Fitting a minibinder to a TnsA endonuclease domain

How does a small protein hold on to a surface that is both greasy and charged? The target, a TnsA endonuclease N-terminal domain-containing protein from Rhizobium meliloti, offers a site where methionines and tyrosines lie among many acidic side chains and a few basic ones. A binder has to cover the nonpolar parts without stranding a charge away from water or a partner.

Target sequence: MLEFRFALMLMADAEVVAIQDQPPAVRYRLPGETEYHLHTFDFLVTYRSGKRVYYECKAADQVEKENTEQIVDTIELHYLNGTADEAYVIDDDMVLPDMAENAEDIVEARKCRNDADCRAVLEFMQQHHEPISMDSVCDAFVDAGWARTALLNLIYDGLVEHLDPTRTFEDAPLVRTVFH

Starting binder, 69 residues with two helices: SAERKRKVRQLIKELNKEAKKIGAIYVALIKLAEEEGDEEAYAELTKRYAEAIDRFKALHKELWRELYE

This is the structural model for those sequences.
């Protein structure tokens, strides 16, 4: 569940260009050990900048119990060998259920993107400098379903902001255009 | 750099802490709205909610800047 939620959030991030699930294992040894171990990260992510990052998703109560931070830090310092630039641990505190639910909505909307619809919704919203609910935006159009899809794509683009990103779009529906 | 990586990890933890605070304030706002509550307390809690969201957004923007470099 944690891994899936994080993957949705990555897929909803416009700066992420590639996600590799369970990339090849990294060989490492902790200080003082004589034998090598293998570690498989949950994801290898490539960002638009070209930066490549390993992510290990681990439940918060298991991070300390399994010494995950030391393992990931040791790999980052000594064992990446050009396979990635950085490595991080992601726990449940980083991956909020409501944010992952919003990410899923965005990912679905990306599958049905229509640029003309996005332009029309953006032009409408530019007439409204105050926050407006997503329902109010959609009700201004004959095809409310396509308007919602366009609105979610504009959020993905960074042209529209969701005012409270820690709650679902349903519970906190206020949006506005990003000025400048 | 080692300092930038340490900063990213700290920003992630601070984002999570702020998100938990936002959630707690939200629940408190709902409870206060359902009860015969002090209007002054509701207004104060609403202000704290907005401030926590602003801090979350600022932290999120800073994290993104660090991750993309």
């Amino acid at each position: 569940m944690l891994e899936f939620r994080f993957a949705l959030m990555l897929m909803a991030d416009a700066e992420v260009v590639a996600i590799q699930d369970q990339p090849p294992a990294v060989r490492y040894r902790l200080p003082g050990e004589t034998e090598y171990h293998l570690h498989t990260f949950d994801f290898l992510v490539t960002y638009r900048s070209g930066k490549r990052v390993y992510y290990e998703c681990k439940a918060a109560d298991q991070v300390e119990k399994e010494n995950t931070e030391q393992i990931v830090d040791t790999i980052e310092l000594h064992y990446l060998n050009g396979t990635a630039d950085e490595a991080y641990v992601i726990d449940d505190d980083m991956v909020l259920p409501d944010m992952a639910e919003n990410a899923e909505d965005i990912v679905e909307a990306r599958k049905c993107r229509n640029d003309a619809d996005c332009r029309a919704v953006l032009e409408f919203m530019q007439q409204h400098h105050e926050p407006i609910s997503m329902d109010s935006v959609c009700d201004a159009f004959v095809d409310a379903g396509w308007a919602r899809t366009a609105l979610l794509n504009l959020i993905y683009d960074g042209l529209v902001e969701h005012l409270d990103p820690t709650r679902t779009f349903e519970d906190a529906p206020l949006v506005r255009t990003v000025f400048h | 750099s080692a300092e930038r990586k340490r900063k990213v990890r700290q920003l992630i933890k601070e984002l999570n802490k702020e998100a938990k605070k936002i959630g707690a304030i939200y629940v408190a706002l709902i409870k206060l709205a359902e009860e015969e509550g002090d209007e002054e307390a509701y207004a104060e809690l609403t202000k704290r909610y907005a401030e926590a969201i602003d801090r979350f957004k600022a932290l999120h923007k800073e994290l993104w800047r660090e991750l993309y470099e």

Every structure and effect here comes from a structure prediction model, and no binding was measured. Each candidate is made from the best design so far, the incumbent, and compared with it.

What happens with K5→Q? On the binder's first helix, K5 lies against target E76 and E86 and hydrogen-bonds to the backbone of D85. Predicted binding is weaker, and the starting design stays. The model cannot place this candidate with confidence, but a neutral amide plausibly suits these acids less well than lysine's positive charge.

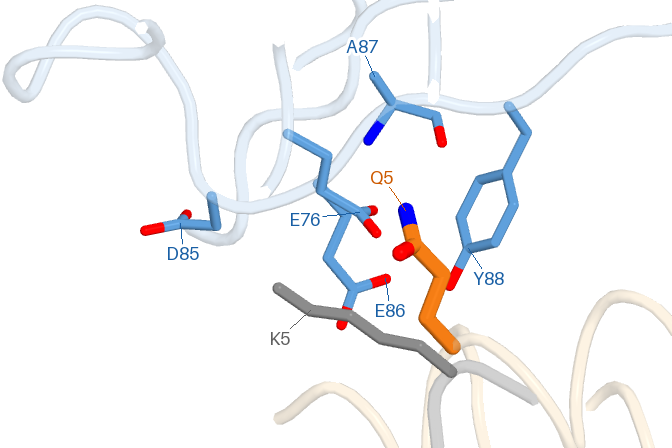
K5→Q, overlaid on the incumbent's pose near target E76, D85 and E86, with the old side chain gray, the new one orange and target residues blue. Each close-up shows one of several predicted models, with close polar atoms joined by dashes; some don't hold up in repeat predictions, and the text doesn't count them.

How do I12→V and I22→K fare together? These first-helix isoleucines rest on target M94 and T166, respectively. The pair is computed to be unfavorable and is dropped. No reliable pose emerges, so the cost could lie in shortening one side chain, charging the other, or both.

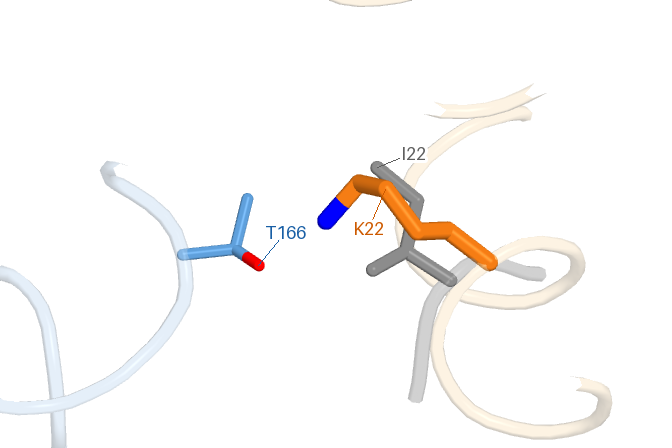
I22→K beside target T166, overlaid on the incumbent's pose.

What about N16→M? Midway along the first helix, N16 sits against target D93 and M94 and hydrogen-bonds to their backbone. The result is a predicted loss, and N16 stays. The new pose is uncertain, but methionine lacks asparagine's amide and probably cannot replace those hydrogen bonds.

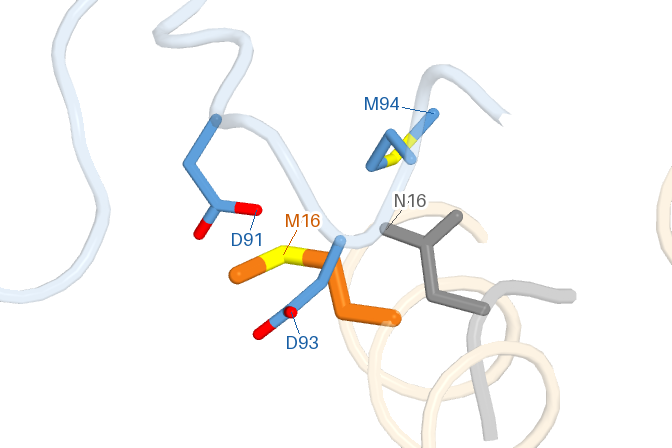
N16→M near target D91, D93 and M94.

Does L63→I make a difference? This second-helix leucine only grazes target M94. Predicted binding is about the same, and the incumbent is kept. Isoleucine grazes M94 too, and although contacts shift elsewhere, exchanging similar hydrocarbons at so light a contact seems to matter little.

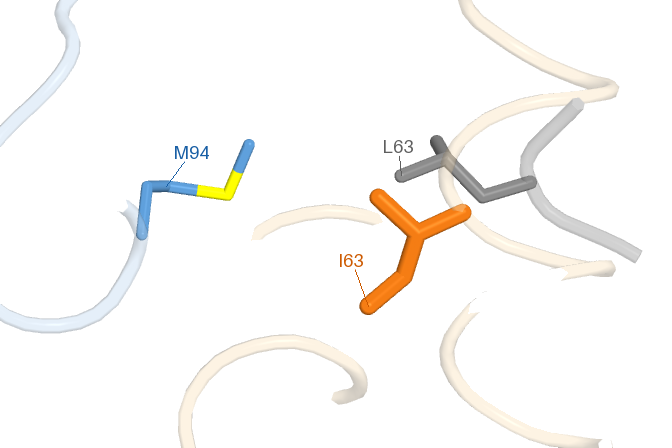
L63→I beside target M94.

And Y26→W, where a first-helix tyrosine leans on target R167? There is no clear predicted gain or loss, so Y26 remains. Tryptophan rests on D171 instead, which suggests that either aromatic ring can find a place along this target loop.

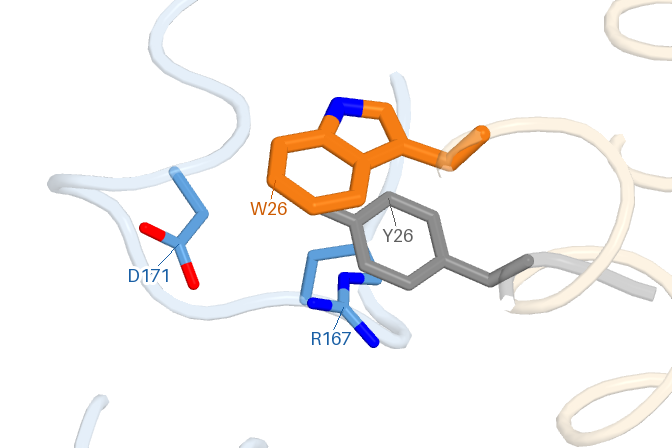
Y26→W with target R167 and D171.

What follows from R4→Y with V8→M? Early in the first helix, R4 forms a salt bridge with target E86 while lying near the like charge of K51, and V8 touches target Y88. Predicted binding is weaker, and neither mutation is kept. Giving up the salt bridge may outweigh any relief from repulsion, though without a dependable pose or separate tests, methionine could also be responsible.

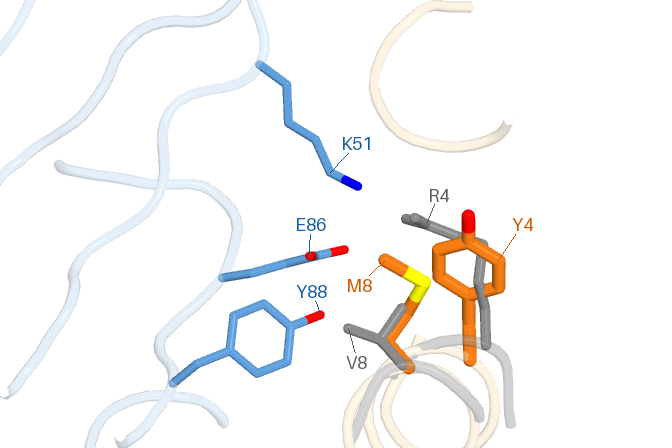
R4→Y and V8→M, overlaid on the incumbent's pose near target K51, E86 and Y88.

How does the binder respond to K5→L with Y49→A? K5 faces the target's E76 and E86, while Y49, on the second helix, hydrogen-bonds to target D164. This is a large predicted loss, and the incumbent stands. The complex is too uncertain to inspect, but both mutations remove a polar partner from acidic groups, and either could contribute.

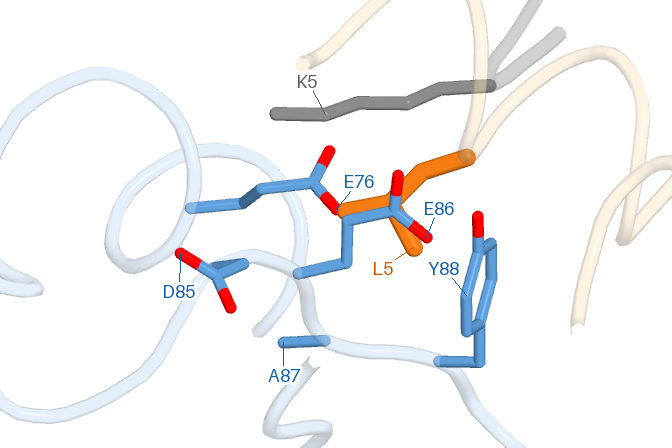
K5→L, overlaid on the incumbent's pose near target E76, D85 and E86.

What of K20→M with F56→L? First-helix K20 makes a salt bridge with target D93, and second-helix F56 nestles against target M99, P165 and T166. The combination is computed to be strongly unfavorable and is set aside. It yields no trustworthy pose, and the loss of a charge pair cannot be separated from the loss of a broad ring.

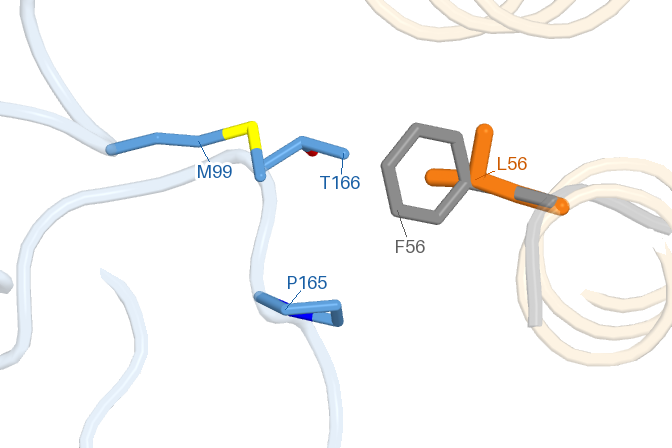
F56→L, overlaid on the incumbent's pose near target M99, P165 and T166.

Where does R9→I lead? From the first helix, R9 forms a salt bridge with target D73 and lies against Y88. Predicted binding is weaker, so R9 stays. The model is unsure of the new arrangement, but a short, branched hydrocarbon likely misses both the reach and the charge of arginine.

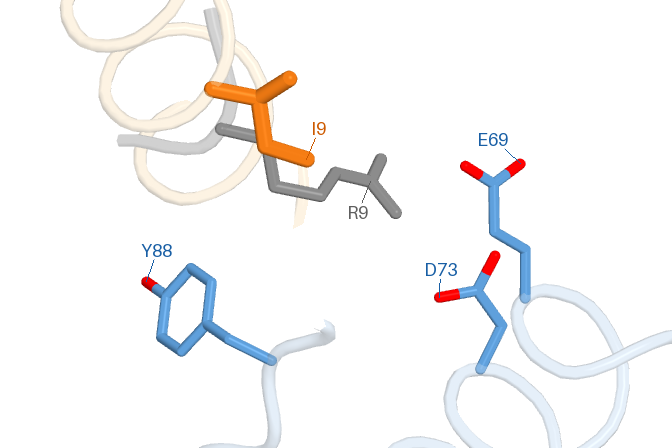
R9→I near target E69, D73 and Y88.

What do K5→R and V8→I do together? The binder's lysine meets target E76 and E86, and its valine meets Y88. They bring a predicted loss and are discarded, with no convincing pose to explain why. Charge and hydrophobic character are both preserved, so shape may matter at one position or both.

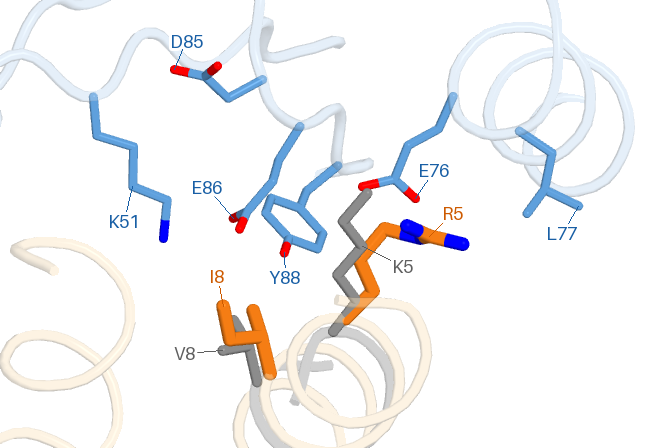
K5→R and V8→I near target E76, D85, E86 and Y88.

How about V8→Y with E69→H? V8 touches target Y88, while the binder's last residue, E69, merely brushes target K51. Predicted binding is stronger, and this candidate becomes the incumbent. Y8 reaches both Y88 and M94, binder R4 gains a salt bridge with E76 and a hydrogen bond to Y88, and H69 makes no lasting contact. The ring's wider coverage is a plausible reason, though removing an acid from a binder facing an acidic site could help too.

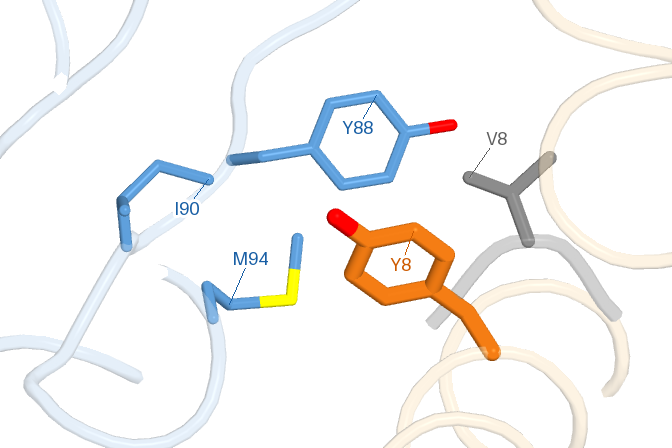
V8→Y with target Y88, I90 and M94.

What comes of I12→T with E66→L? I12 rests on target M94, and E66, near the end of the second helix, now has only slight contact with target K51. The pair gives a large predicted gain and is carried forward. T12 still touches M94, while L66 lies against Y88 and hydrogen-bonds to K51 through the backbone. Trading an acid for nonpolar contact may help, as may a smaller, more polar residue at 12, but their shares are unknown.

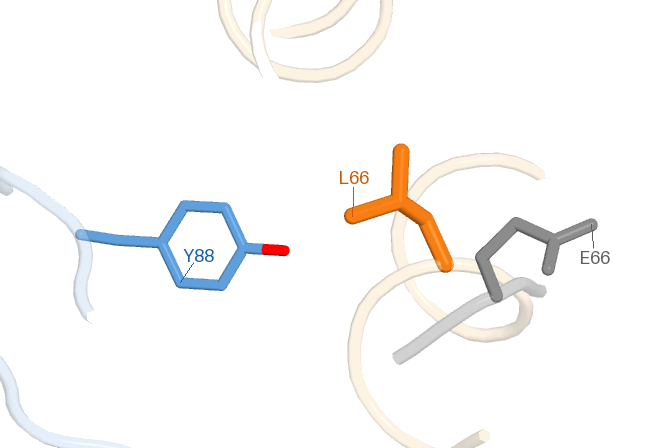
E66→L beside target Y88.

What happens with A19→G and L66→G? First-helix A19 just reaches target L96, and L66 has its contacts with Y88 and K51. Predicted binding is much weaker, and the incumbent holds. G19 has no stable contact, G66 keeps the backbone bond but leaves Y88, and binder Y68 loses its backbone bond to target S49. Glycine removes packing surface and tends to loosen helices, which could matter at either position.

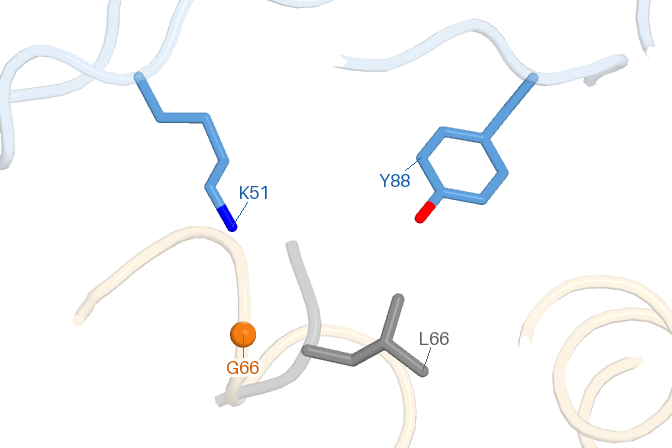
L66→G with target K51 and Y88.

How do Y8→I and F56→Y compare with the incumbent? Binder Y8 lies on target Y88 and hydrogen-bonds to the backbone of V89, while F56 sits against M99, P165 and T166. The outcome is a large predicted loss, so both original rings stay. No firm pose is found. Isoleucine cannot make tyrosine's hydrogen bond, and an added hydroxyl may fit poorly at 56, but neither idea is tested alone.

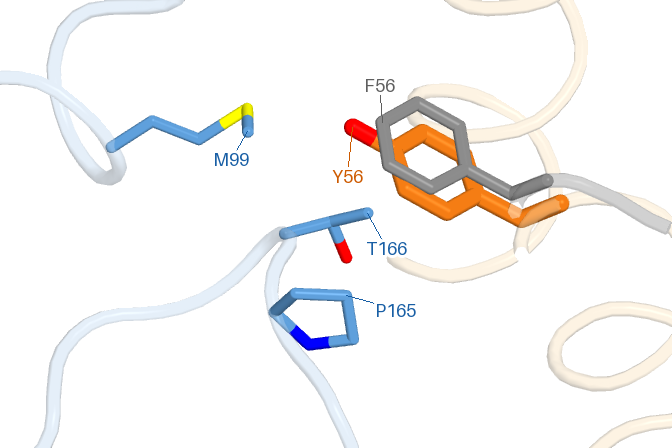
F56→Y near target M99, P165 and T166.

What about L67→D with Y68→Q, at the end of the second helix? L67 touches target Y88 and makes a backbone hydrogen bond with K51. Y68 lies against target D13, E15 and Y47 and hydrogen-bonds to D13 and, through the backbone, S49. The pair is computed to be highly unfavorable and is not kept. Although the pose is unresolved, replacing two bulky side chains with smaller polar ones probably strips away useful packing.

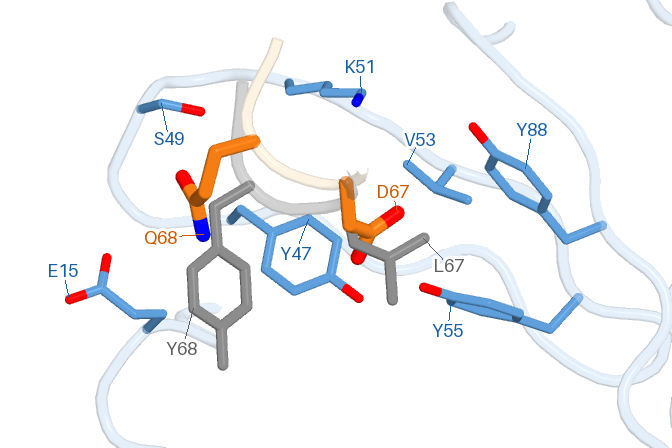
L67→D and Y68→Q, overlaid on the incumbent's pose near target E15, Y47, K51 and Y88.

How does Y26→D fare? In the incumbent, Y26 leans on target R167 and hydrogen-bonds to the backbone of D171. Predicted binding is far weaker, and tyrosine stays. D26 does form a salt bridge with R167, but binder K57 loses its contacts with target E161, H162 and L163. Since tryptophan was tolerated, this loop appears to prefer a broad ring to a short acid, even one with a charge partner.

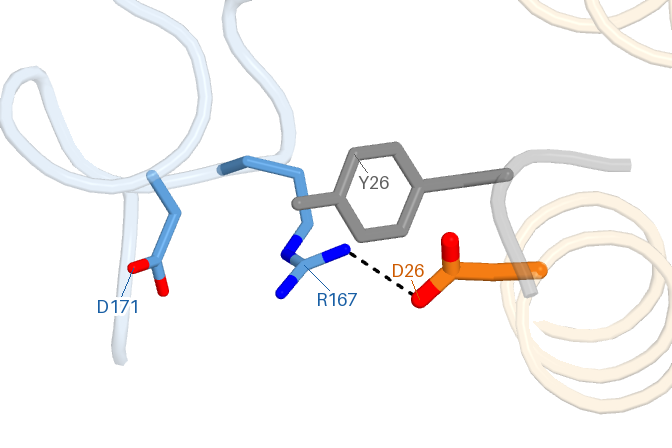
Y26→D with target R167 and D171.

What does L67→F do, given the leucine's contact with target Y88 and its backbone bond to K51? It is computed to be favorable, making a new incumbent. F67 settles against target Y47, Y55, Y88 and M94, and binder W64 gains contact with L10 and M94. The larger ring seems to fill this aromatic patch well enough to offset lost contacts, including the K51 backbone bond and the salt bridge from binder R9 to D73.

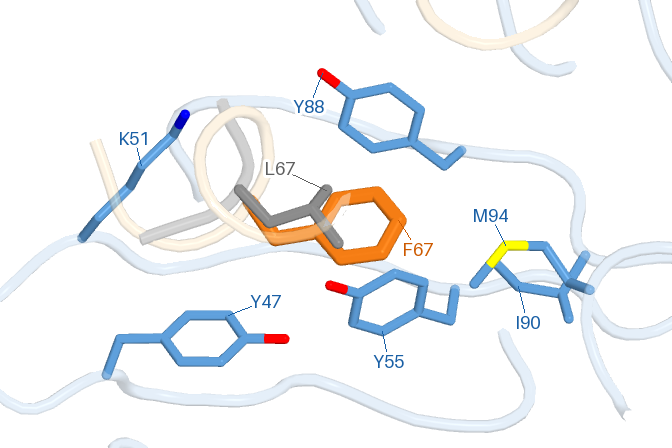
L67→F among target Y47, Y55, Y88 and M94.

And what of Y8→R? The binder's tyrosine now spans target Y88 and M94 and hydrogen-bonds to the backbone of V89. A large predicted loss follows, and Y8 stays. Arginine retains only the Y88 contact, and binder W64 no longer reaches L10. Despite the acids nearby, this spot apparently suits a hydroxyl-bearing ring better than a positive charge.

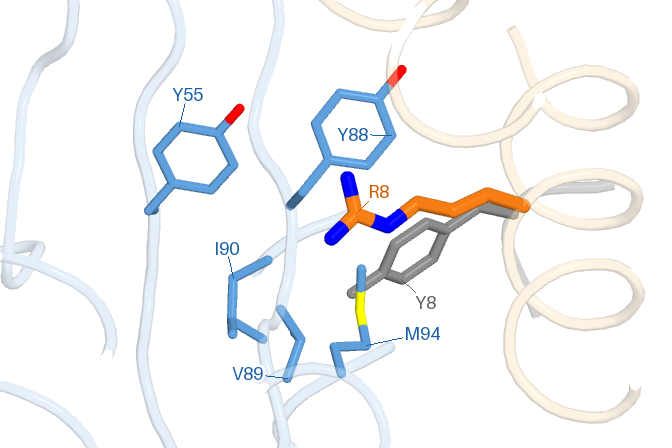
Y8→R near target Y88, V89 and M94.

The best design overall carries V8→Y, I12→T, E66→L, L67→F and E69→H. Its interface is modelled with confidence, and its predicted binding is much stronger than that of the start.

Final binder: SAERKRKYRQLTKELNKEAKKIGAIYVALIKLAEEEGDEEAYAELTKRYAEAIDRFKALHKELWRLFYH

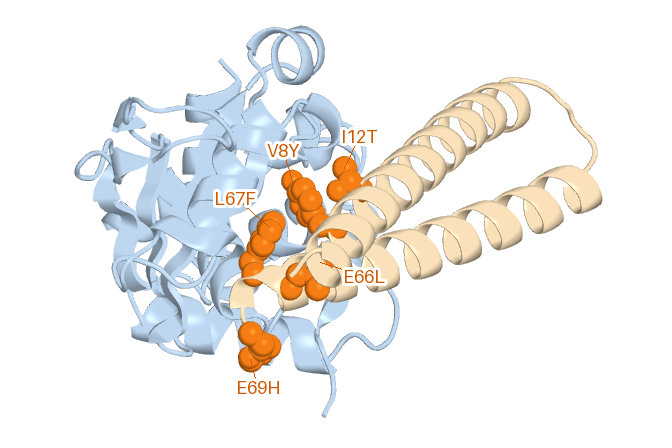
The whole final complex, with the target pale blue, the binder pale orange and side chains that differ from the start as orange spheres.

So what does this target want? Above all, the predictions favor aromatic coverage around its Y88 and M94, with tyrosine at binder position 8 and phenylalanine at 67, which also reaches Y47 and Y55. Binder W64 and Y68 extend the packing, and F56 covers target L96, M99, P165 and T166. T12 and L66 are favored as a pair, while position 26 accepts tyrosine or tryptophan beside target R167 and D171.

Around this packing, the predictions favor positive side chains facing acids: binder R4 at target E86, K5 at D73 and E76, and K57 at E161, though K57 was never varied. R9 was preferred to isoleucine in the starting design, but its salt bridge is absent from the final one. Binder N16 and Y49 supply hydrogen bonds to the D93 backbone and to D164.

The predictions argue against a charge in place of the ring at 8 or 26, and against removing the charge at 5 or the amide at 16. Changes to F56, glycines at 19 and 66, and smaller polar residues at 67 and 68 also look risky, though each was tried only in a pair. At this site, a new salt bridge is not expected to repay the loss of a well-seated ring.